The surface this binder covers is mostly helical, with a stretch of leucines, small residues and a tyrosine, a hydrophobic patch at one end, and several arginines and a histidine at the other. It belongs to a DUF1232 domain-containing protein from Actinomycetota.

Target sequence, which may be one domain of that protein: MGRKRISPTEFVSLIPNVVLLFKDLLKDPRVPRSSKALLVGTIAYIVSPIDLIPDFVPFVGAVDDALLAALVLRHFVRRAGPEVIRGHWRGDPASLDRLSRAAGVSLS

Starting design, a 93-residue minibinder: NALLKIKNATIKALKKVIKKVKDPKVKKAIKSLGKTLKAIIDVEKKVKEEEDEMDEEDKKDTDFIFYTAYAGLFNRIKALAALDKKIQAAKNQ

Here is the predicted structure of the unmutated complex.
């Protein structure tokens, strides 16, 4: 119970699991084609070359990735439902709960 | 239209900055941001092709998602341009 809120750096640390979630949603036939295009675009954005500029602007890219991931996650929780999202999440369930609360949605 | 404004500002900034940047690592990063920008533009086109099937809430969601993506790319382009200027100033001293 010590993690009711997620810090920005903790949110960023969960982005790899969010990317894996989005990749698994691409395989789900319940996801419309336009939503699949959005997933591909979001993955491409997140894996773009953050690593090429490590030192001068360390959080600009990471903050933008986290915000975009949160907005897209919120969109899919509303459209596909929390059961579909939980079914594809590969990380710790408590981490997903904190992430979804930060994104403004409930998985209950 | 705020989405169109930020999209066009990002395209303009990319074209301007890619010509001015001298550091090879920064130039490589700018070129990679260009590939990401093209991908986002293509995704926006595909999503808009299905706009008639979207309710108003979905339209607002996707507009805000694309605005956030373009604004994020704009900020990254400007930050990389500023980094290049600092690198060039250090080399000249």
């Amino acid at each position: 119970m010590g993690r009711k809120r997620i810090s920005p750096t903790e949110f960023v640390s969960l982005i790899p699991n969010v990317v894996l979630l989005f990749k698994d949603l691409l395989k789900d036939p319940r996801v419309p084609r336009s939503s699949k295009a959005l997933l591909v675009g979001t993955i491409a954005y997140i894996v773009s070359p953050i690593d090429l500029i490590p030192d001068f602007v360390p959080f600009v890219g990471a903050v933008d990735d986290a915000l975009l991931a949160a907005l897209v996650l919120r969109h899919f929780v509303r459209r596909a439902g929390p059961e579909v999202i939980r079914g594809h999440w590969r990380g710790d369930p408590a981490s997903l709960d904190r992430l979804s609360r930060a994104a403004g949605v409930s998985l209950s | 239209n705020a989405l169109l404004k930020i999209k066009n500002a990002t395209i303009k900034a990319l074209k301007k900055v890619i010509k001015k940047v001298k550091d090879p690592k920064v130039k490589k990063a700018i070129k990679s941001l260009g590939k990401t920008l093209k991908a986002i533009i293509d995704v926006e086109k595909k999503v808009k092709e299905e706009e008639d099937e979207m309710d108003e809430e979905d339209k607002k969601d996707t507009d805000f998602i694309f605005y956030t993506a373009y604004a994020g790319l704009f900020n990254r382009i400007k930050a990389l341009a500023a980094l290049d200027k600092k690198i060039q100033a250090a080399k000249n001293q």

The binder meets the target through its second and third helices. Helix 2 runs past the target's Ser34, Gly41, Tyr45 and Ile53, while helix 3 covers Leu38, Leu68 and Leu71 and pairs acidic side chains with Arg78 and Arg79. All structures and outcomes here are computed predictions, untested by experiment. Each mutant is made from, and compared with, the working design, meaning the best one so far.

The first mutant, Ile65Met in helix 3, is a poorer predicted binder than the starting design. The isoleucine sits among the target's Leu38, Leu68, Leu71 and Val72, and with methionine the binder can no longer be placed reliably. That leaves no new contacts to inspect, but a compact, branched side chain may fit this hydrophobic cluster better than a long, flexible one.

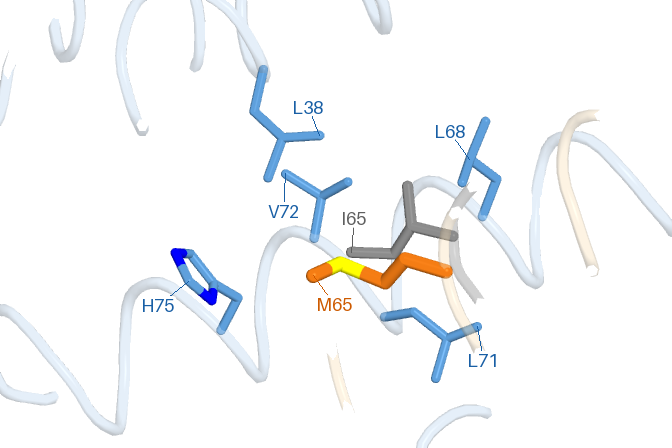
Ile65Met, with the old side chain in gray, the new one in orange, and the target's Leu38, Leu68, Leu71, Val72 and His75 in blue. In every panel, a dashed line is a polar contact in that particular model; some don't hold up in repeat predictions, and the text doesn't count them.

For Lys46His+Leu83Ala, the predicted effect is neutral. In helix 2, histidine rests against the target's Ala37, which the lysine only grazes. Near the end of helix 3, alanine still touches the target's Phe56, as the leucine does. Either both replacements matter little or their effects cancel, and neither is kept.

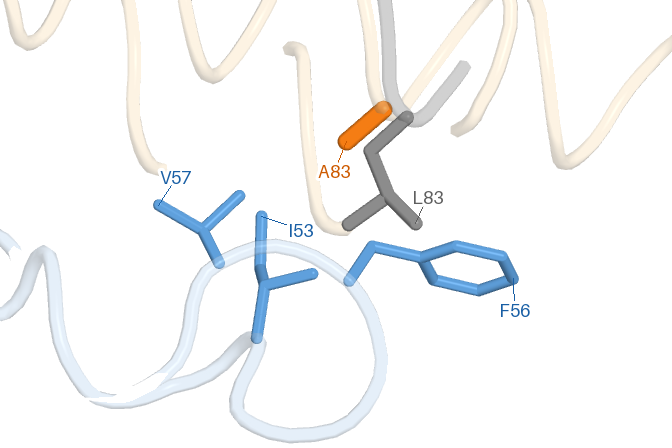
Leu83Ala beside the target's Ile53, Phe56 and Val57.

Thr36Tyr, in helix 2, is predicted to destabilize the complex. The small threonine lies against the target's Tyr45 and Ser48, whereas the mutant has no trustworthy bound arrangement. A plausible reading is that the two proteins come too close here to accommodate an aromatic ring.

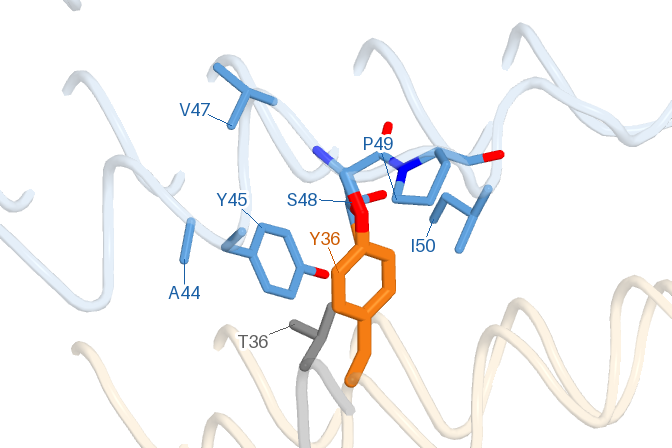
Thr36Tyr with the target's Ala44, Tyr45, Ser48 and Pro49.

Ala39Ile+Val43Ala changes neighboring turns of helix 2 and gives a better predicted binder. The binder's Ala39 has no consistent partner, but isoleucine reaches the target's Val40 and Ala44. At position 43, contact shifts from the target's Gly41 to Ala37, and farther away the binder's Ala79 leaves the target's Val57. Moving bulk along the helix may let it sit more snugly, although neither replacement can be credited alone. This mutant becomes the working design.

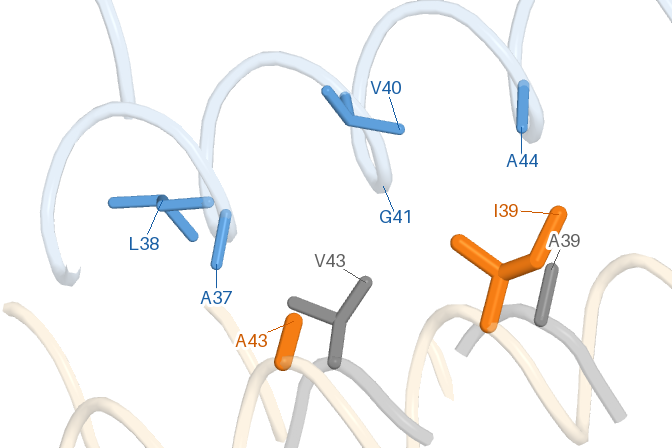
Ala39Ile and Val43Ala facing the target's Ala37, Leu38, Val40, Gly41 and Ala44.

The predicted effect of Glu50Asn+Phe66Tyr is negative. In helix 2, asparagine stays against the target's Ser34 but lacks the glutamate's hydrogen bond to it. In helix 3, tyrosine meets the target's Leu38 just as phenylalanine does. Elsewhere, the binder's Met54 and Ile65 pick up the target's Ser34 and Leu68, respectively, while its Lys46 leaves Ala37. The missing hydrogen bond is a reasonable suspect, but so is the added hydroxyl near a leucine.

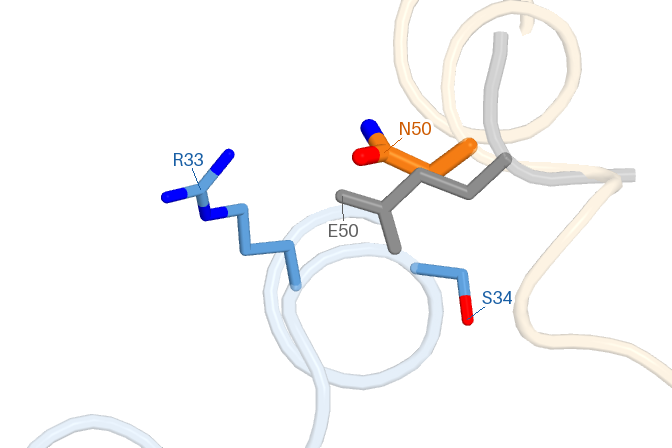
Glu50Asn near the target's Arg33 and Ser34, with the old binder laid onto the new pose.

Val26Met+Leu80Val leaves predicted binding about where it was. Position 26, in helix 2, trades a glancing touch on the target's Ile53 for one on Leu52. Position 80, in helix 3, moves from the target's Phe56 to Ile53, which the binder's Ala29 no longer contacts. These hydrophobic contacts seem roughly interchangeable, and the working design stays as it is.

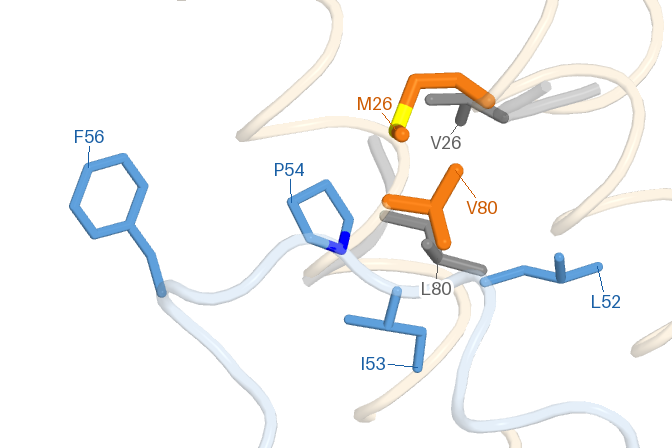
Val26Met and Leu80Val around the target's Leu52, Ile53, Pro54 and Phe56.

Lys46Gly+Leu73Ile is neither a better nor a poorer predicted binder. In the working design, Lys46 leans on the target's Ala37, while glycine only brushes Ala37 and Ser34. Isoleucine in helix 3 preserves the leucine's contact with the target's Tyr45, and the binder's Ala29 again loses Ile53. The lysine appears to contribute little, unless the second replacement makes up for its removal.

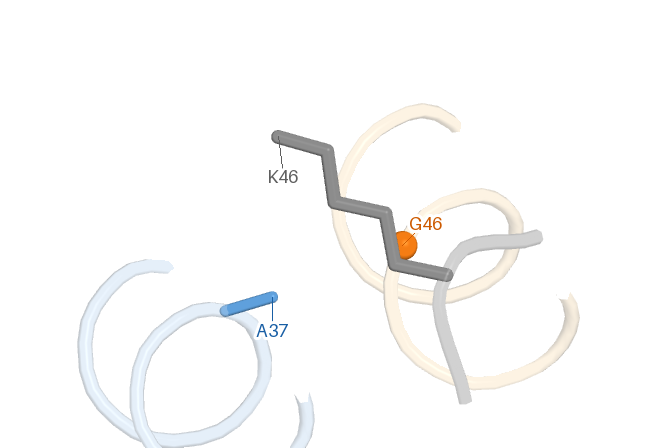
Lys46Gly opposite the target's Ala37.

On its own, Glu50Val is predicted to destabilize the complex. Valine still touches the target's Ser34, but its side chain cannot form a hydrogen bond. As in the asparagine mutant, the binder's Met54 moves onto Ser34 and its Lys46 comes off the target's Ala37. Both mutants lose the same hydrogen bond, which suggests that the glutamate's reach and carboxylate suit this polar edge of the site.

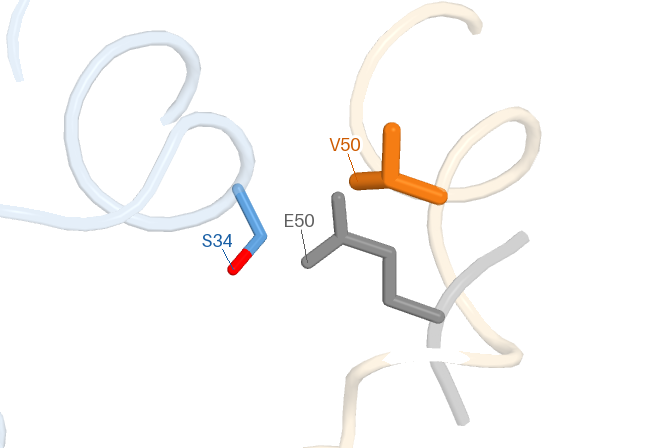
Glu50Val next to the target's Ser34.

With Ile65Arg, the predicted effect is strongly negative. In the working design, the isoleucine nestles among the target's Leu38, Leu71, Val72 and His75, and arginine leaves the binder without a dependable placement. The likely problem is the cost of burying a long, charged side chain among hydrophobic ones, on a part of the target already rich in arginine.

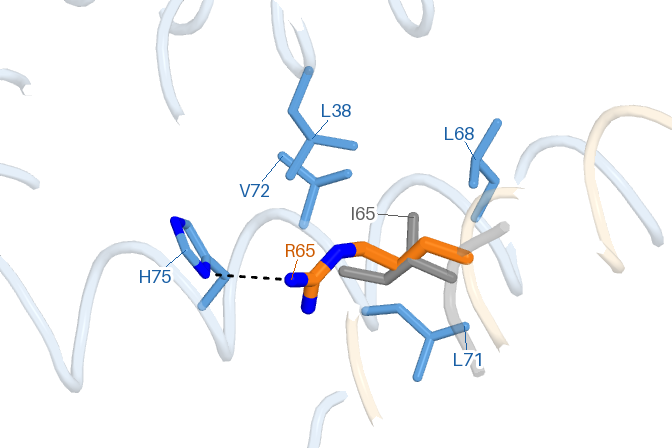
Ile65Arg among the target's Leu38, Leu68, Leu71, Val72 and His75.

Thr36Ile makes no clear difference to predicted binding. The threonine, which in this working design forms a hydrogen bond with the target's Ser48, gives way to a similarly branched side chain that lies against Ala44 and Tyr45. Hydrophobic contact apparently makes up for the lost polar one. Threonine is retained.

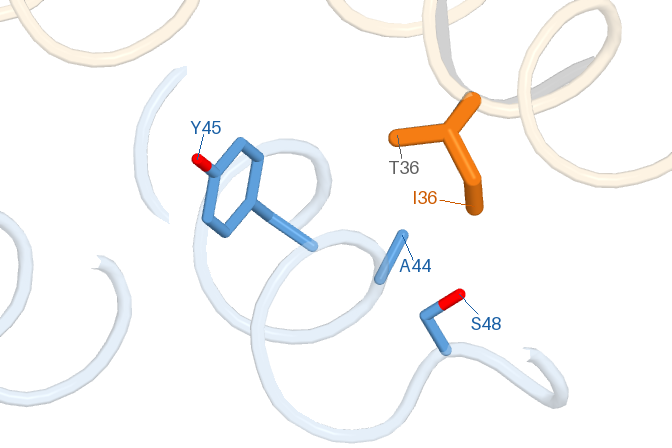
Thr36Ile alongside the target's Ala44, Tyr45 and Ser48.

The mutant Thr36Asp+Leu83Phe is a poorer predicted binder. Aspartate keeps the hydrogen bond to the target's Ser48, phenylalanine extends position 83's contacts from the target's Phe56 to Ile53 and Asp55, and the binder's Val26 also settles on Ile53. These contacts do not explain the decline. Partly burying a charge at position 36 could be costly, but the two replacements cannot be separated.

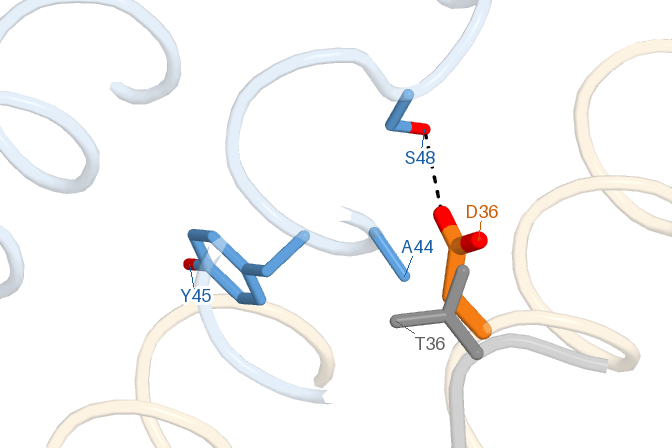
Thr36Asp with the target's Ala44, Tyr45 and Ser48.

Ala29Ile, in helix 2, has a neutral predicted effect. Alanine already touches Ile53 in a loop of the target, and the larger isoleucine finds no further partner. The extra hydrophobic bulk seems to go unused, and it is not carried forward.

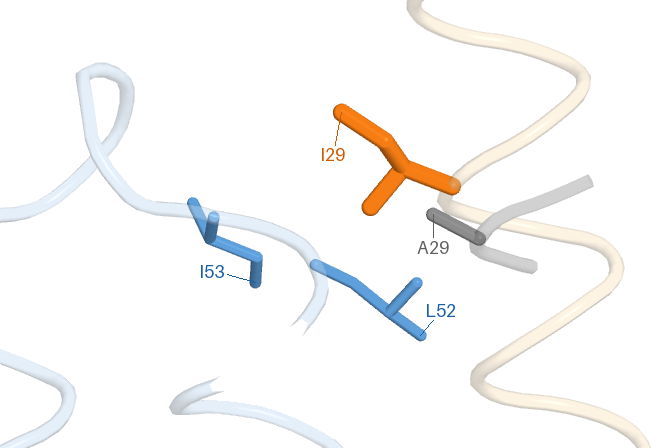
Ala29Ile near the target's Leu52 and Ile53.

In helix 3, Ala79Tyr is predicted to leave the stability of the complex about the same. The alanine touches the target's Phe56 in the working design, while tyrosine makes no lasting contact. Placing an aromatic ring near another does not ensure that they stack, and the alanine's contact looks dispensable.

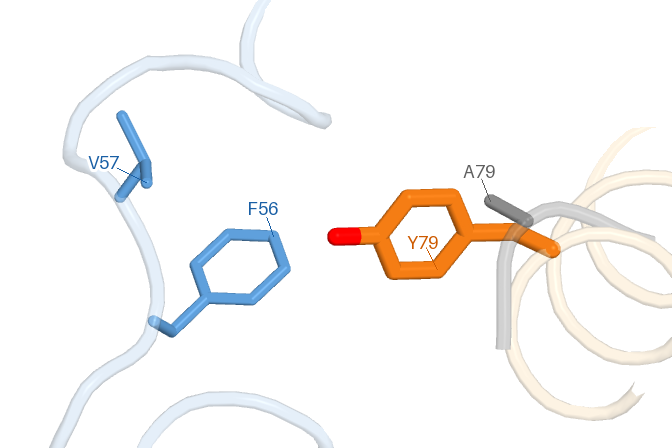
Ala79Tyr beside the target's Phe56 and Val57.

Lys46Ile is predicted to stabilize the complex. Isoleucine keeps the lysine's contact with the target's Ala37 and adds one with Arg33, although the binder's Ile65 loses touch with Leu38. Removing a positive charge near an arginine may help, but the histidine and glycine mutants, each with a second replacement, also remove it and show no gain. The likelier explanation is that a branched hydrophobic group fits well against alanine and the arginine's nonpolar stem. Ile46 joins the working design.

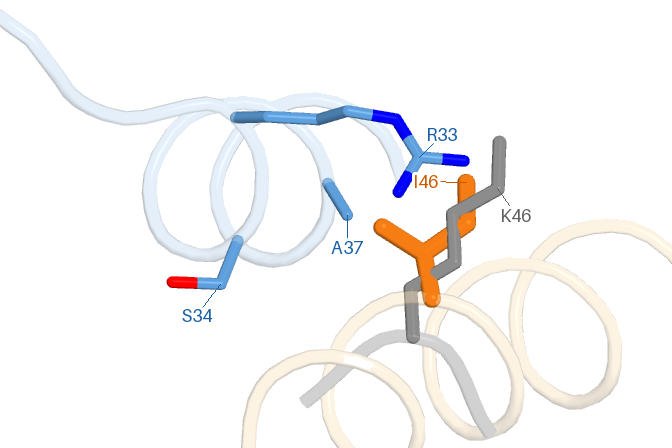
Lys46Ile facing the target's Arg33, Ser34 and Ala37.

For Ala69Met, in helix 3, the predicted effect is positive. Alanine contacts the target's Tyr45 and Leu68, and methionine keeps both while extending to Gly41. A glycine leaves a hollow on a helix surface, which the longer side chain probably fills. The binder's Ile65 regains the target's Leu38, while its Val47 and Thr68 lose Leu38 and Leu68, respectively. Met69 is carried forward.

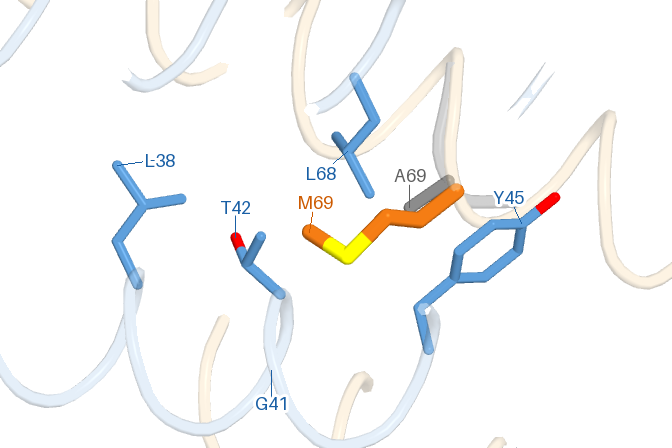
Ala69Met among the target's Leu38, Gly41, Thr42, Tyr45 and Leu68.

Ser32Met+Ile65Phe yields a poorer predicted binder. In helix 2, serine only skims the target's Leu52, whereas methionine lies on Pro49. Phenylalanine stays in the hydrophobic cluster, exchanging the target's His75 for Leu68. The binder's Leu33, Ile39 and Val47 gain contacts, but its Ile40 loses the target's Gly41 and Tyr45, and its Asp58 loses His75. A bulky ring may be shifting the helices, in keeping with the other results at position 65, though the methionine could share the blame.

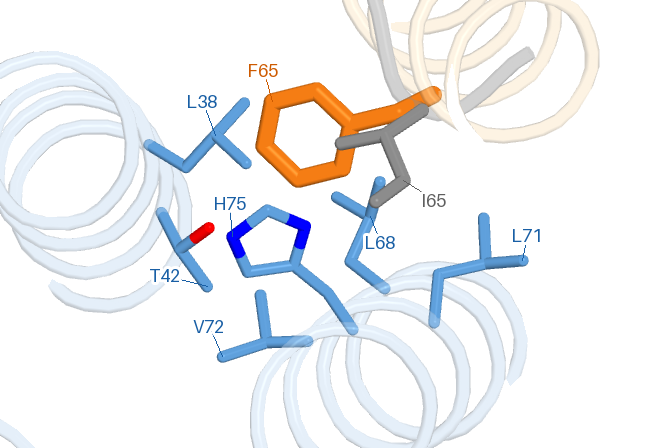
Ile65Phe with the target's Leu38, Thr42, Leu68, Leu71, Val72 and His75.

The predicted effect of Ile40Val, in helix 2, is neutral. Isoleucine rests on the target's Gly41 and Tyr45, while the shorter valine scarcely reaches Gly41. The binder's Thr36 also leaves the target's Ala44, and its Arg76 loses a hydrogen bond to the Tyr45 backbone. The contacts do not show why these losses cost so little. The working design keeps isoleucine.

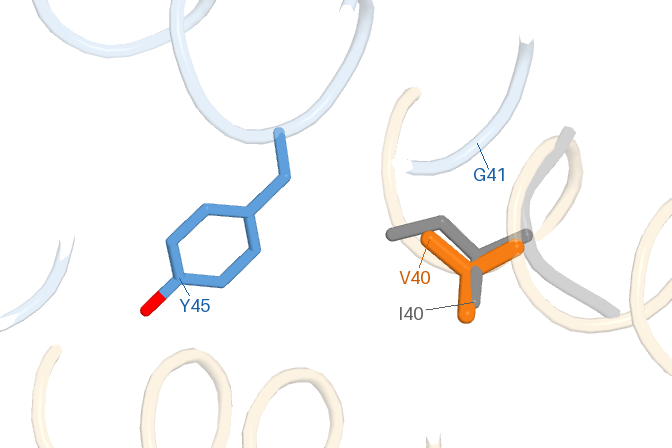
Ile40Val opposite the target's Gly41 and Tyr45.

Met69Gln is about as good a predicted binder as the working design. Glutamine holds on to the target's Tyr45 and Leu68, and swaps the Gly41 contact for a hydrogen bond to Thr42. The two side chains are similar in length, so reach may be what this position needs, with a polar tip acceptable when it finds a partner. Methionine stays.

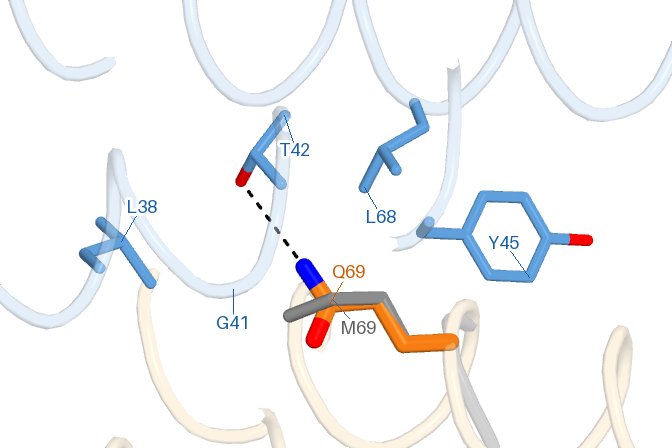
Met69Gln among the target's Leu38, Gly41, Thr42, Tyr45 and Leu68.

Thr68Tyr+Gly72Val, on adjacent turns of helix 3, is predicted to destabilize the complex. Tyrosine retains the threonine's contacts with the target's Leu67 and Leu71, adding Leu68 and a hydrogen bond to the Asp64 backbone. Valine presses on the target's Tyr45 and Asp64, which glycine hardly meets, and the binder's Arg76 moves its hydrogen bond from the backbone of Tyr45 to that of Gly61. The added contacts alone would not suggest a decline, but the extra bulk may crowd a closely fitted region.

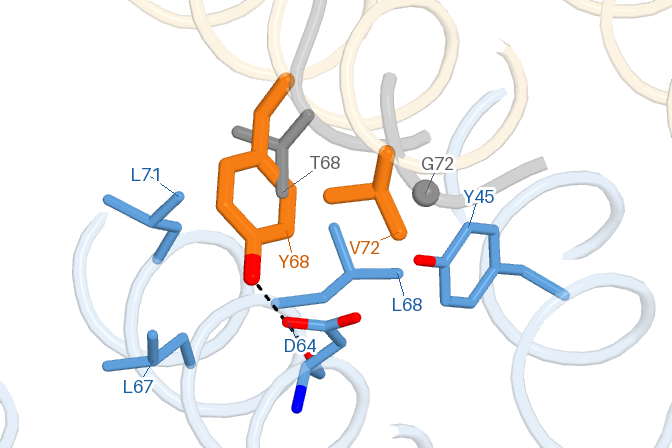
Thr68Tyr and Gly72Val facing the target's Tyr45, Asp64, Leu67, Leu68 and Leu71.

The best design of the series carries Ala39Ile+Val43Ala+Lys46Ile+Ala69Met. It is a far better predicted binder than the starting design, and its interface is modelled with confidence.

Final sequence: NALLKIKNATIKALKKVIKKVKDPKVKKAIKSLGKTLKIIIDAEKIVKEEEDEMDEEDKKDTDFIFYTMYAGLFNRIKALAALDKKIQAAKNQ

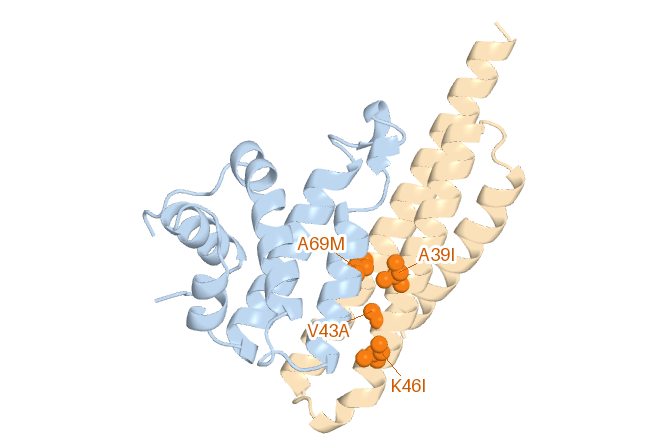
The whole final complex, with the target in pale blue, the binder in pale orange, and side chains that differ from the start as orange spheres.

Against this target, the predictions favor hydrophobic side chains sized to the surface they cover. On binder helix 3, that means isoleucine at 65 for the cluster around the target's Leu38, Leu71 and Val72, and a long side chain at 69, methionine or glutamine, beside Tyr45 and Leu68. On helix 2, they favor isoleucine at 46 against the target's Arg33 and Ala37, and the pairing of isoleucine at 39 with alanine at 43.

Polar contacts frame this core. Glutamate is preferred at binder position 50, where it meets the target's Ser34 and, in the final model, forms a salt bridge with Arg33. The binder's Asp55, Glu57, Asp58 and Asp61 face the target's Arg78 and Arg79, and its Arg76 engages Tyr45 and Asp65, although no mutant tests these residues directly.

The predictions argue against methionine, probably phenylalanine, and above all arginine at binder position 65. Position 36 accepts threonine or isoleucine but fares worse with tyrosine and possibly aspartate, and enlarging 68 and 72 together is also unfavorable. Replacements at 26, 29, 79, 80 and 83, around the target's Ile53 and Phe56, bring no predicted gain in the mutants tried.